# Fitting an antibody to an acyl carrier protein

How does an antibody cover a greasy helix while satisfying the acidic side chains beside it? That was the problem posed by this site on an acyl carrier protein from Paenibacillus, where valine and isoleucine lay next to a loop rich in aspartate.

The target sequence: MDPSQQIRELIIEVTKLEQDTPFSPDLPLSELGLHSMRVVELIVKLETAFDIEISDDVTVEDFQTLQHIISLVEGILNE

The starting antibody Fv: VH: QVQLVQSGAEVKKPGASVKVSCKASGYGFDFPLIGWFRQAPGQGLEWIGDISWSDGETNYNEIFKGKATMTADTSTNTAYMELSSLRSEDTAVYYCSRTRLLYIYAYWGQGTLVTVSS VL: DIQMTQRPDSLSASVGDRVTMSCKSSQSLYDENLEIDLLTWYQQKPGQPPKLLIYWASKRRSGVPDRFSGSGSGTDFTFTISSLQPEDIATYYCQNAYTVFTTFGQGTKVEIK

Modelled complex:
């Protein structure tokens, strides 16, 4: 599965949105209800789905939009 | 990278108090807990309690309530644990540790030996 | 409180041996929402703090050699060293990462014979 599509599906799952809810890759995910514990939940699901360990120096800004998360995950996968 | 550096070893008499510091650096984006642990000579690890960096909320192991007091100073990136009314059985190495995700204690200080003897 | 029981209390093995130890929890550590087991394994060498090796029962922390592995689910967990090395002399602890009121197993001491 394309990483970007898989990440989108995880965001939809964590934020409790309907399957196939459309949103721009540049939309602030806080507008979808991604905050606090949902960010922690998303990180856990990303690490398990992609078998990665997200670095400690990652910031809340790195989770601001779908595009930021795609870039973060793809960066780790290409190491 | 996250590093935790604890204050040095202490020798105390029964009835005294001790305050151990834990200076943390290299913060991540999560809402970490700083946990405190005790390990008596030849024994396993015992959780004392934890404190949240974000709001200062604390959780104590029941057996340490009234004995241990945890605080945090985010302006200096330092957590503290004070033990009061020391007894000889409080002789142990005391560790601070920082969580990574949920209750995974991924980062540990070097330990502080507290010796209580008359 | 969740009780964590490790077996054996100690073991002695030769360099190159496969070493296994168990950890049992008094209640399930499986989180249905996250779909992971919240069980952690640590190594502690004499005079040193614990070092995280395995989290979520089976995921190896970055930089940990692949001879270290974890398995199991629910209440029954296993930690394995596939080929024991001299530097693996240590006590190994499992930890309940399921609740804030964390508990450790009593430890399994590993020695070279």
């Amino acid at each position: 599965m394309d990483p970007s599509q898989q990440i989108r599906e995880l965001i939809i799952e964590v934020t409790k949105l309907e399957q196939d809810t459309p949103f721009s890759p540049d939309l602030p995910l806080s507008e979808l209800g991604l905050h606090s514990m949902r960010v922690v939940e998303l990180i856990v699901k990303l690490e398990t789905a992609f078998d990665i360990e997200i670095s400690d120096d990652v910031t809340v800004e790195d989770f601001q939009t779908l595009q930021h998360i795609i870039s973060l995950v793809e960066g780790i996968l290409n190491e | 990278q996250v590093q935790l550096v604890q204050s040095g070893a202490e020798v105390k008499k029964p009835g005294a108090s001790v305050k151990v510091s834990c200076k943390a650096s290299g913060y991540g984006f999560d809402f970490p807990l700083i946990g405190w642990f005790r390990q008596a000579p030849g024994q396993g690890l015992e959780w004392i309690g934890d404190i949240s960096w974000s709001d200062g909320e604390t959780n104590y192991n029941e057996i340490f309530k009234g004995k241990a007091t945890m605080t945090a100073d985010t302006s200096t990136n330092t957590a503290y644990m004070e033990l009061s009314s020391l007894r000889s059985e409080d002789t142990a190495v005391y560790y601070c540790s920082r969580t990574r995700l949920l209750y995974i204690y991924a980062y540990w200080g070097q330990g502080t030996l507290v010796t209580v003897s008359s | 409180d969740i009780q964590m029981t490790q077996r054996p209390d100690s073991l002695s093995a030769s360099v190159g041996d496969r070493v296994t130890m168990s950890c049992k929890s008094s209640q399930s550590l499986y989180d249905e929402n996250l779909e992971i087991d919240l069980l952690t394994w640590y190594q502690q060498k004499p005079g040193q703090p614990p070092k995280l090796l395995i989290y979520w029962a089976s995921k190896r922390r970055s930089g940990v050699p692949d001879r270290f592995s974890g398995s199991g689910s629910g209440t029954d967990f296993t930690f394995t060293i596939s080929s024991l090395q001299p530097e693996d002399i240590a006590t190994y602890y499992c930890q309940n990462a399921y609740t804030v009121f964390t508990t450790f197993g009593q430890g399994t001491k590993v020695e070279i014979k």

Every structure and outcome here was computed rather than measured, with each edit judged from its predicted interface. Numbering runs sequentially along each chain, without an antibody scheme.

## Light-chain I36Q and R61V

The first mutant paired light-chain I36Q with R61V and ranked far below the start. The original residues had only grazed the target, Ile36 at Val44 and Thr48, and Arg61 at Glu53. The mutant could not be placed reliably, so its contacts offered no explanation.

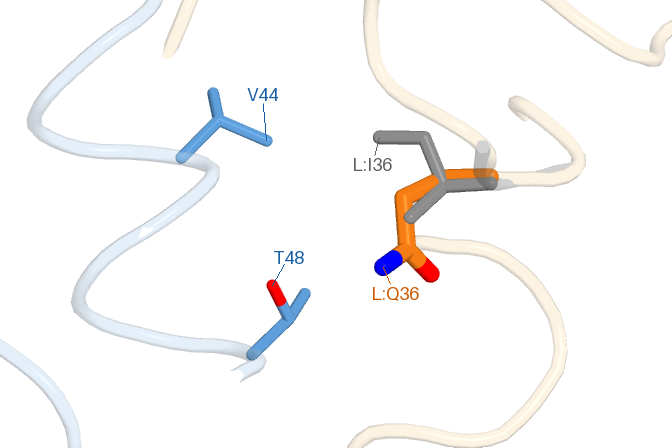
Light-chain I36Q is overlaid on the earlier pose, with the old side chain gray, the new one orange, and target Val44 and Thr48 blue. The close-ups each come from a single predicted structure, whose polar contacts are dashed; the discussion ignores those that don't recur across predictions.

## Light-chain W56P

With light-chain W56P, predicted binding was essentially unchanged, and the start remained the working design. Tryptophan had rested against target Val44, Glu47 and Thr48, whereas proline made no lasting contact. Apparently the large ring was dispensable, or a new contact between heavy-chain Leu101 and target Val40 compensated.

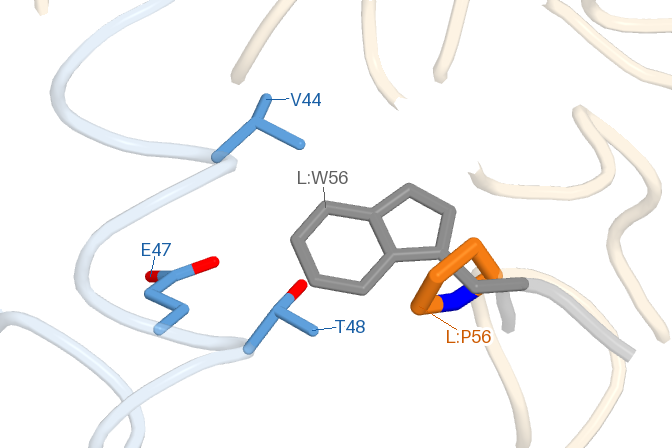
Light-chain W56P is shown beside target Val44, Glu47 and Thr48.

## Heavy-chain G28S and light-chain L38Y

Combining heavy-chain G28S and light-chain L38Y reduced predicted binding. Glycine had brushed target Asp56 and Val58, while serine brushed only Asp56. Light-chain position 38 engaged the target in neither form. Elsewhere, light-chain Tyr55 lost its hydrogen bond to target Glu53, but the previous mutant had tolerated that, so the cause stayed unclear.

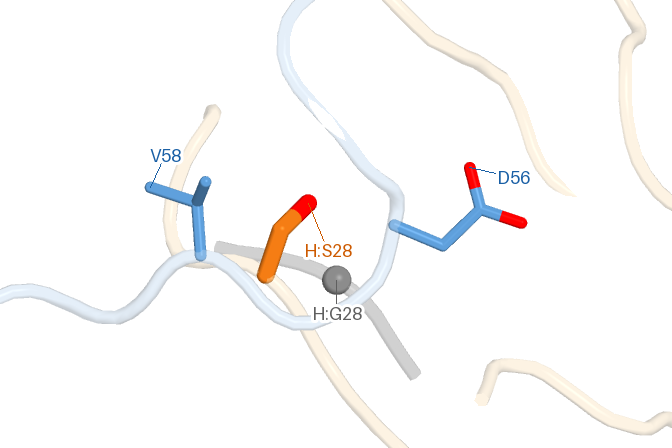
Heavy-chain G28S appears with target Asp56 and Val58.

## Heavy-chain R100Y and light-chain N33F

The mutant carrying heavy-chain R100Y and light-chain N33F underperformed in silico. Arginine had formed a salt bridge with target Glu47 and a hydrogen bond to the backbone of Ile54. Tyrosine instead leaned on target Asp56, and the pose shifted. Light-chain position 33 also lost its backbone hydrogen bond to target Lys45. Removing a positive charge from this acidic interface was plausibly costly, though neither edit was tested alone.

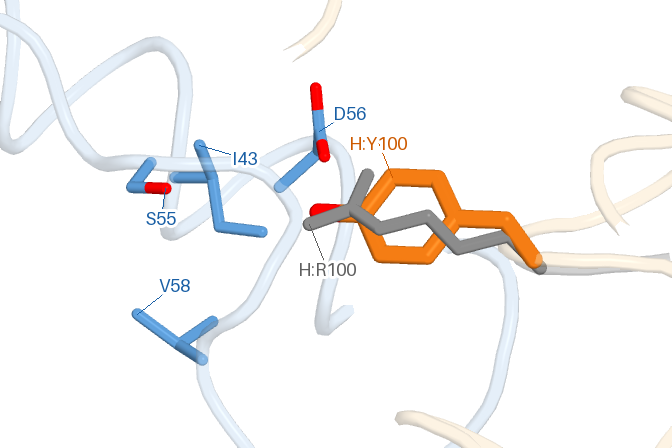
Heavy-chain R100Y is shown near target Ile43, Ser55, Asp56 and Val58, with the old binder overlaid on the new pose.

## Heavy-chain Y103R and light-chain W56F

Heavy-chain Y103R with light-chain W56F improved predicted binding, and both entered the working design. Phenylalanine kept the packing on target Val44 and Thr48 but no longer reached Glu47. Heavy-chain position 103 had no stable partner before or after. Arginine may have complemented the target's negative charge from a distance, but the credit could not be divided.

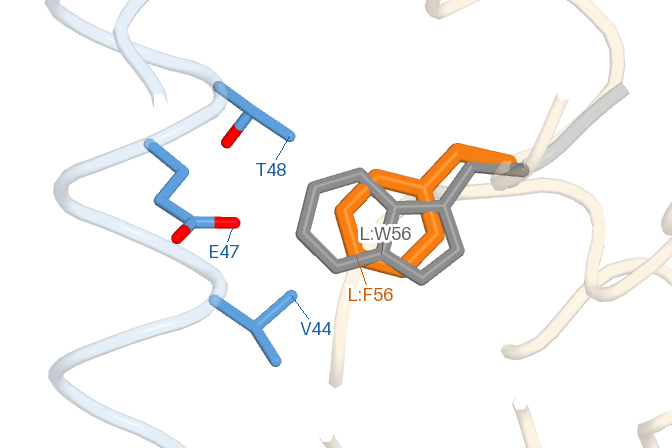
Light-chain W56F is drawn with target Val44, Glu47 and Thr48.

## Heavy-chain F31G and L101F

Next came heavy-chain F31G and L101F, and predicted binding was sharply reduced. Glycine gave up the old ring's contact with target Ser36. At heavy-chain position 101, phenylalanine added target Val40 to leucine's partners, Ile43 and Val44. Wider contact was evidently not enough: the ring may have crowded the helix, or glycine may have loosened its own loop.

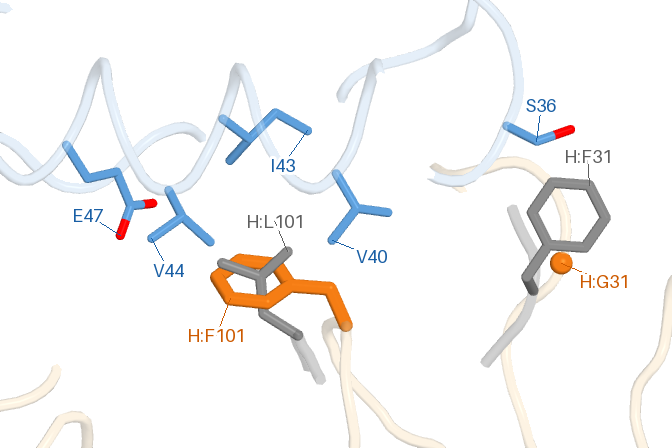
Heavy-chain L101F and F31G appear with target Ser36, Val40, Ile43, Val44 and Glu47.

## Heavy-chain F29L

Heavy-chain F29L ranked about level with the working design and was not kept. Phenylalanine had nestled against target Ile43, Ile54 and Val58. Leucine traded Ile54 for Thr59, Val60 and Phe63, suggesting that this largely nonpolar patch accepted more than one hydrophobic shape.

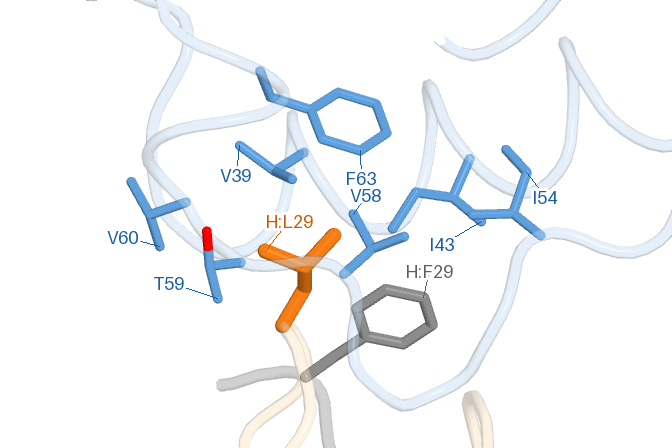
Heavy-chain F29L is shown among target residues including Ile43, Ile54, Val58 and Phe63.

## Heavy-chain Y27F and light-chain N33G

Predicted binding hardly moved with heavy-chain Y27F and light-chain N33G, so neither was retained. Either ring only skimmed target Asp56. Glycine lost asparagine's hydrogen bond to target Glu41 but preserved the backbone bond to Lys45, which needed no side chain. New backbone bonds from heavy-chain Gly28 and Phe29 to target Asp56 may have offset the loss.

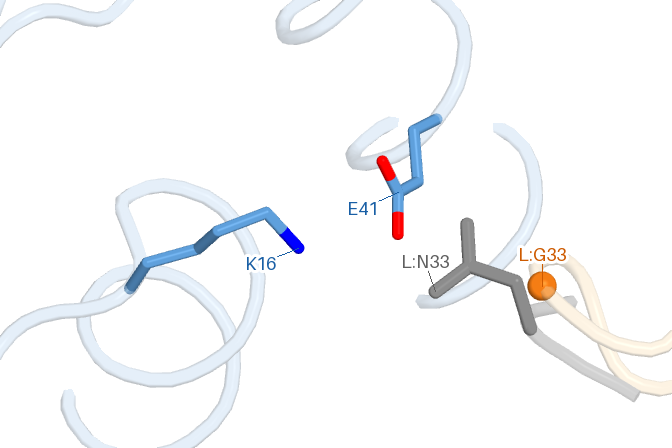
Light-chain N33G is drawn near target Lys16 and Glu41.

## Light-chain K59Y

Light-chain K59Y performed much like the working design in silico, and lysine stayed. Its amine had made a salt bridge with target Asp51 and a hydrogen bond to the Ile52 backbone. Tyrosine lay against target Thr48 instead. Perhaps those polar bonds gained little over contact with water, making packing a fair exchange.

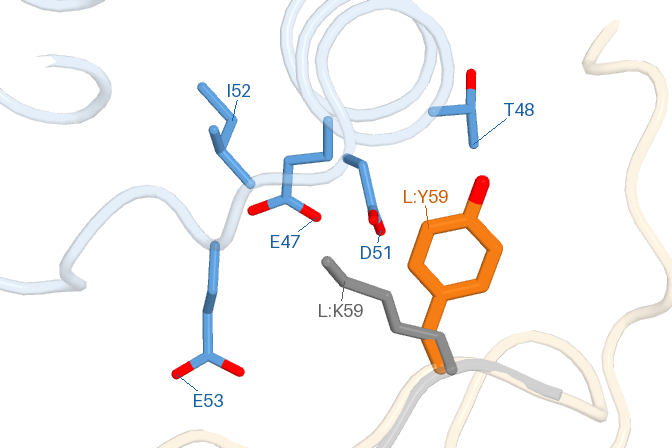
Light-chain K59Y appears with target Glu47, Thr48, Asp51, Ile52 and Glu53.

## Heavy-chain F29W and light-chain S62G

The mutant with heavy-chain F29W and light-chain S62G ranked higher and became the working design. Tryptophan held target Ile43, Ile54 and Val58 and extended to Phe63, while heavy-chain Phe31 picked up target Val40. Glycine retained serine's backbone hydrogen bond to target Glu53. Fuller coverage of the hydrophobic patch was a plausible explanation, although either edit could have contributed.

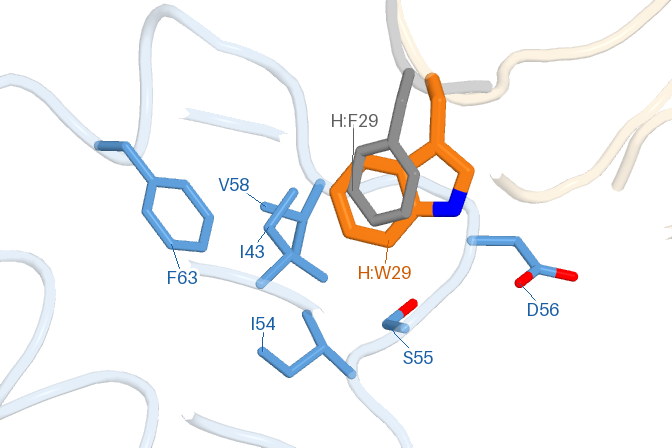
Heavy-chain F29W is shown with target residues including Ile43, Ile54, Val58 and Phe63.

## Heavy-chain F31Y and light-chain N33Q

Together, heavy-chain F31Y and light-chain N33Q ranked lower. Glutamine maintained the hydrogen bonds to target Glu41 and Lys45 and added packing on Glu41. Tyrosine, however, lost phenylalanine's contacts with target Ser36 and Val40, and its loop neighbours shed contacts too. The added hydroxyl may have suited that surface poorly, though it was not tested separately.

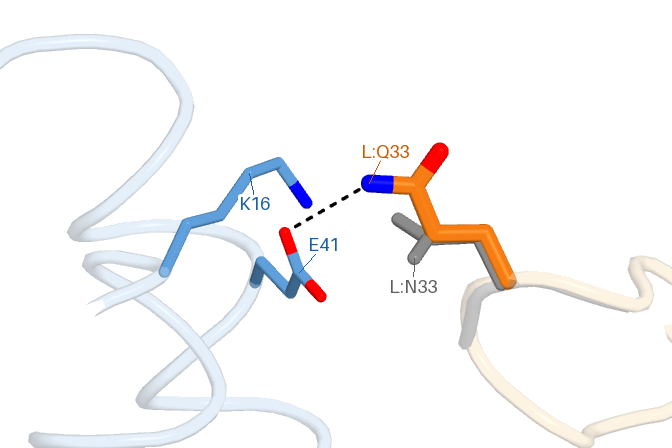
Light-chain N33Q is drawn beside target Lys16 and Glu41.

## Heavy-chain P32Q

On its own, heavy-chain P32Q outperformed the working design in silico and was carried forward. Neither residue held on to the target, so the effect seemed indirect. Heavy-chain Trp29 gained a hydrogen bond to the backbone of target Val58, even as its loop lost packing on target Ser36, Ile54 and Val60. Removing proline's constraint may have let the tryptophan settle differently.

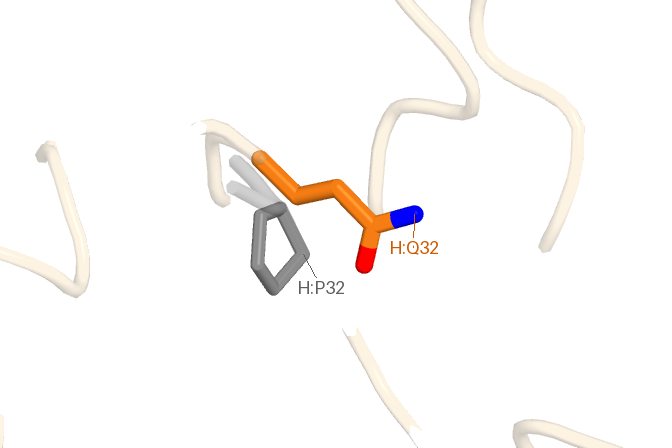
Heavy-chain P32Q is shown with no target residue close enough to draw.

## Heavy-chain D30W and light-chain L34I

With heavy-chain D30W and light-chain L34I, predicted binding was reduced. Tryptophan reached target Ser36, where aspartate had lacked a regular partner, and isoleucine kept leucine's contacts with target Glu41 and Val44. Packing grew elsewhere too, so the contacts did not account for the decline.

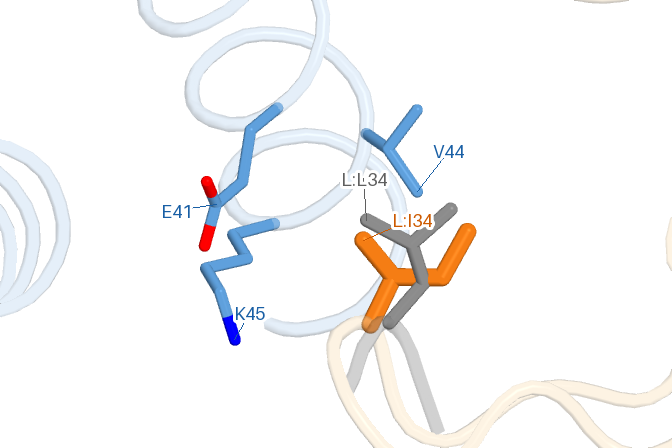
Light-chain L34I appears beside target Glu41, Val44 and Lys45.

## Heavy-chain I104A and light-chain F56W

Pairing heavy-chain I104A with the light-chain reversion F56W left the ranking about the same, and neither was adopted. Heavy-chain position 104 made no persistent contact either way. Tryptophan regained target Glu47 alongside Val44 and Thr48, with no evident benefit, again suggesting that light-chain position 56 was tolerant.

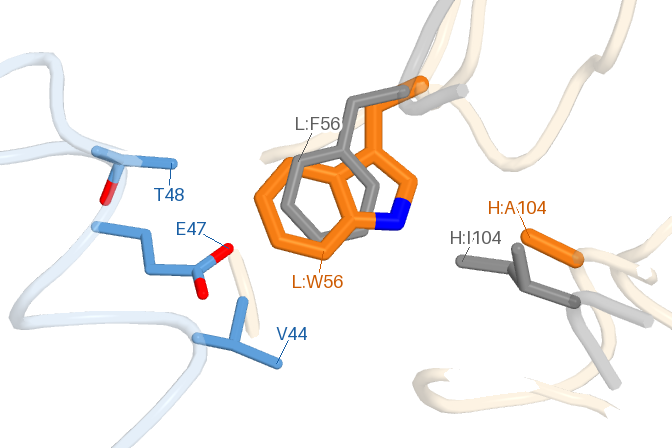
Light-chain F56W and heavy-chain I104A are shown with target Val44, Glu47 and Thr48.

## Heavy-chain L101S

The single edit heavy-chain L101S greatly reduced predicted binding. Leucine had pressed against target Ile43, whereas the small, polar serine scarcely reached Val40. Extra packing by heavy-chain Trp29 did not rescue the mutant, which suggested that the helix needed hydrophobic cover at this spot.

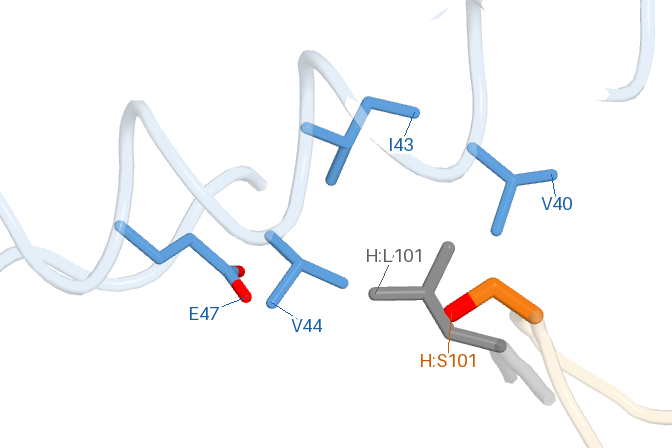
Heavy-chain L101S is drawn with target Val40, Ile43, Val44 and Glu47.

## Heavy-chain F29W, P32Q and Y103R with light-chain W56F and S62G

The best design carried these five edits. It ranked far higher than the start, and its interface was predicted with confidence.

Its sequence: VH: QVQLVQSGAEVKKPGASVKVSCKASGYGWDFQLIGWFRQAPGQGLEWIGDISWSDGETNYNEIFKGKATMTADTSTNTAYMELSSLRSEDTAVYYCSRTRLLRIYAYWGQGTLVTVSS VL: DIQMTQRPDSLSASVGDRVTMSCKSSQSLYDENLEIDLLTWYQQKPGQPPKLLIYFASKRRGGVPDRFSGSGSGTDFTFTISSLQPEDIATYYCQNAYTVFTTFGQGTKVEIK

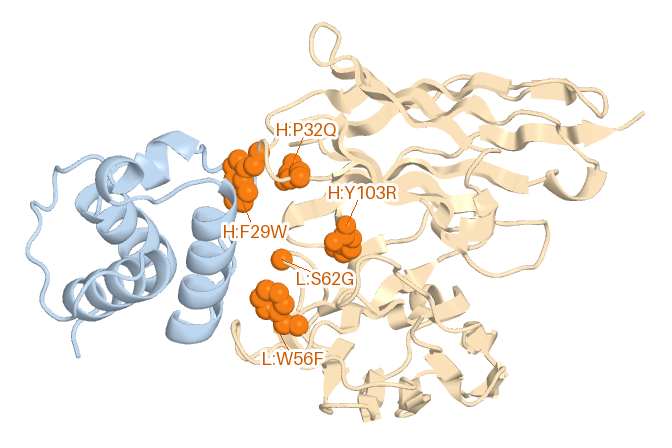
The final complex shows the target in pale blue and the binder in pale orange, with side chains changed from the start as orange spheres.

So what did this target want? The predictions favored hydrophobic cover for its Val40, Ile43 and Val44, supplied by heavy-chain Trp29, Phe31, Leu101 and Leu102 and light-chain Leu34, Ile36 and Phe56. They also preferred glutamine to proline at heavy-chain position 32.

Around that core, the favored design gave the target's acids polar partners: heavy-chain Arg100 for Glu47 and Tyr107 for Asp56, and light-chain Tyr55 and Arg61 for Glu53. Light-chain positions 56 and 59 appeared more forgiving.

The clearest thing to avoid was a small polar residue at heavy-chain position 101. Paired edits also argued, less directly, against enlarging that residue or replacing heavy-chain Phe31 or Arg100, or light-chain Ile36 and Arg61. Added contacts alone did not reliably improve predicted binding.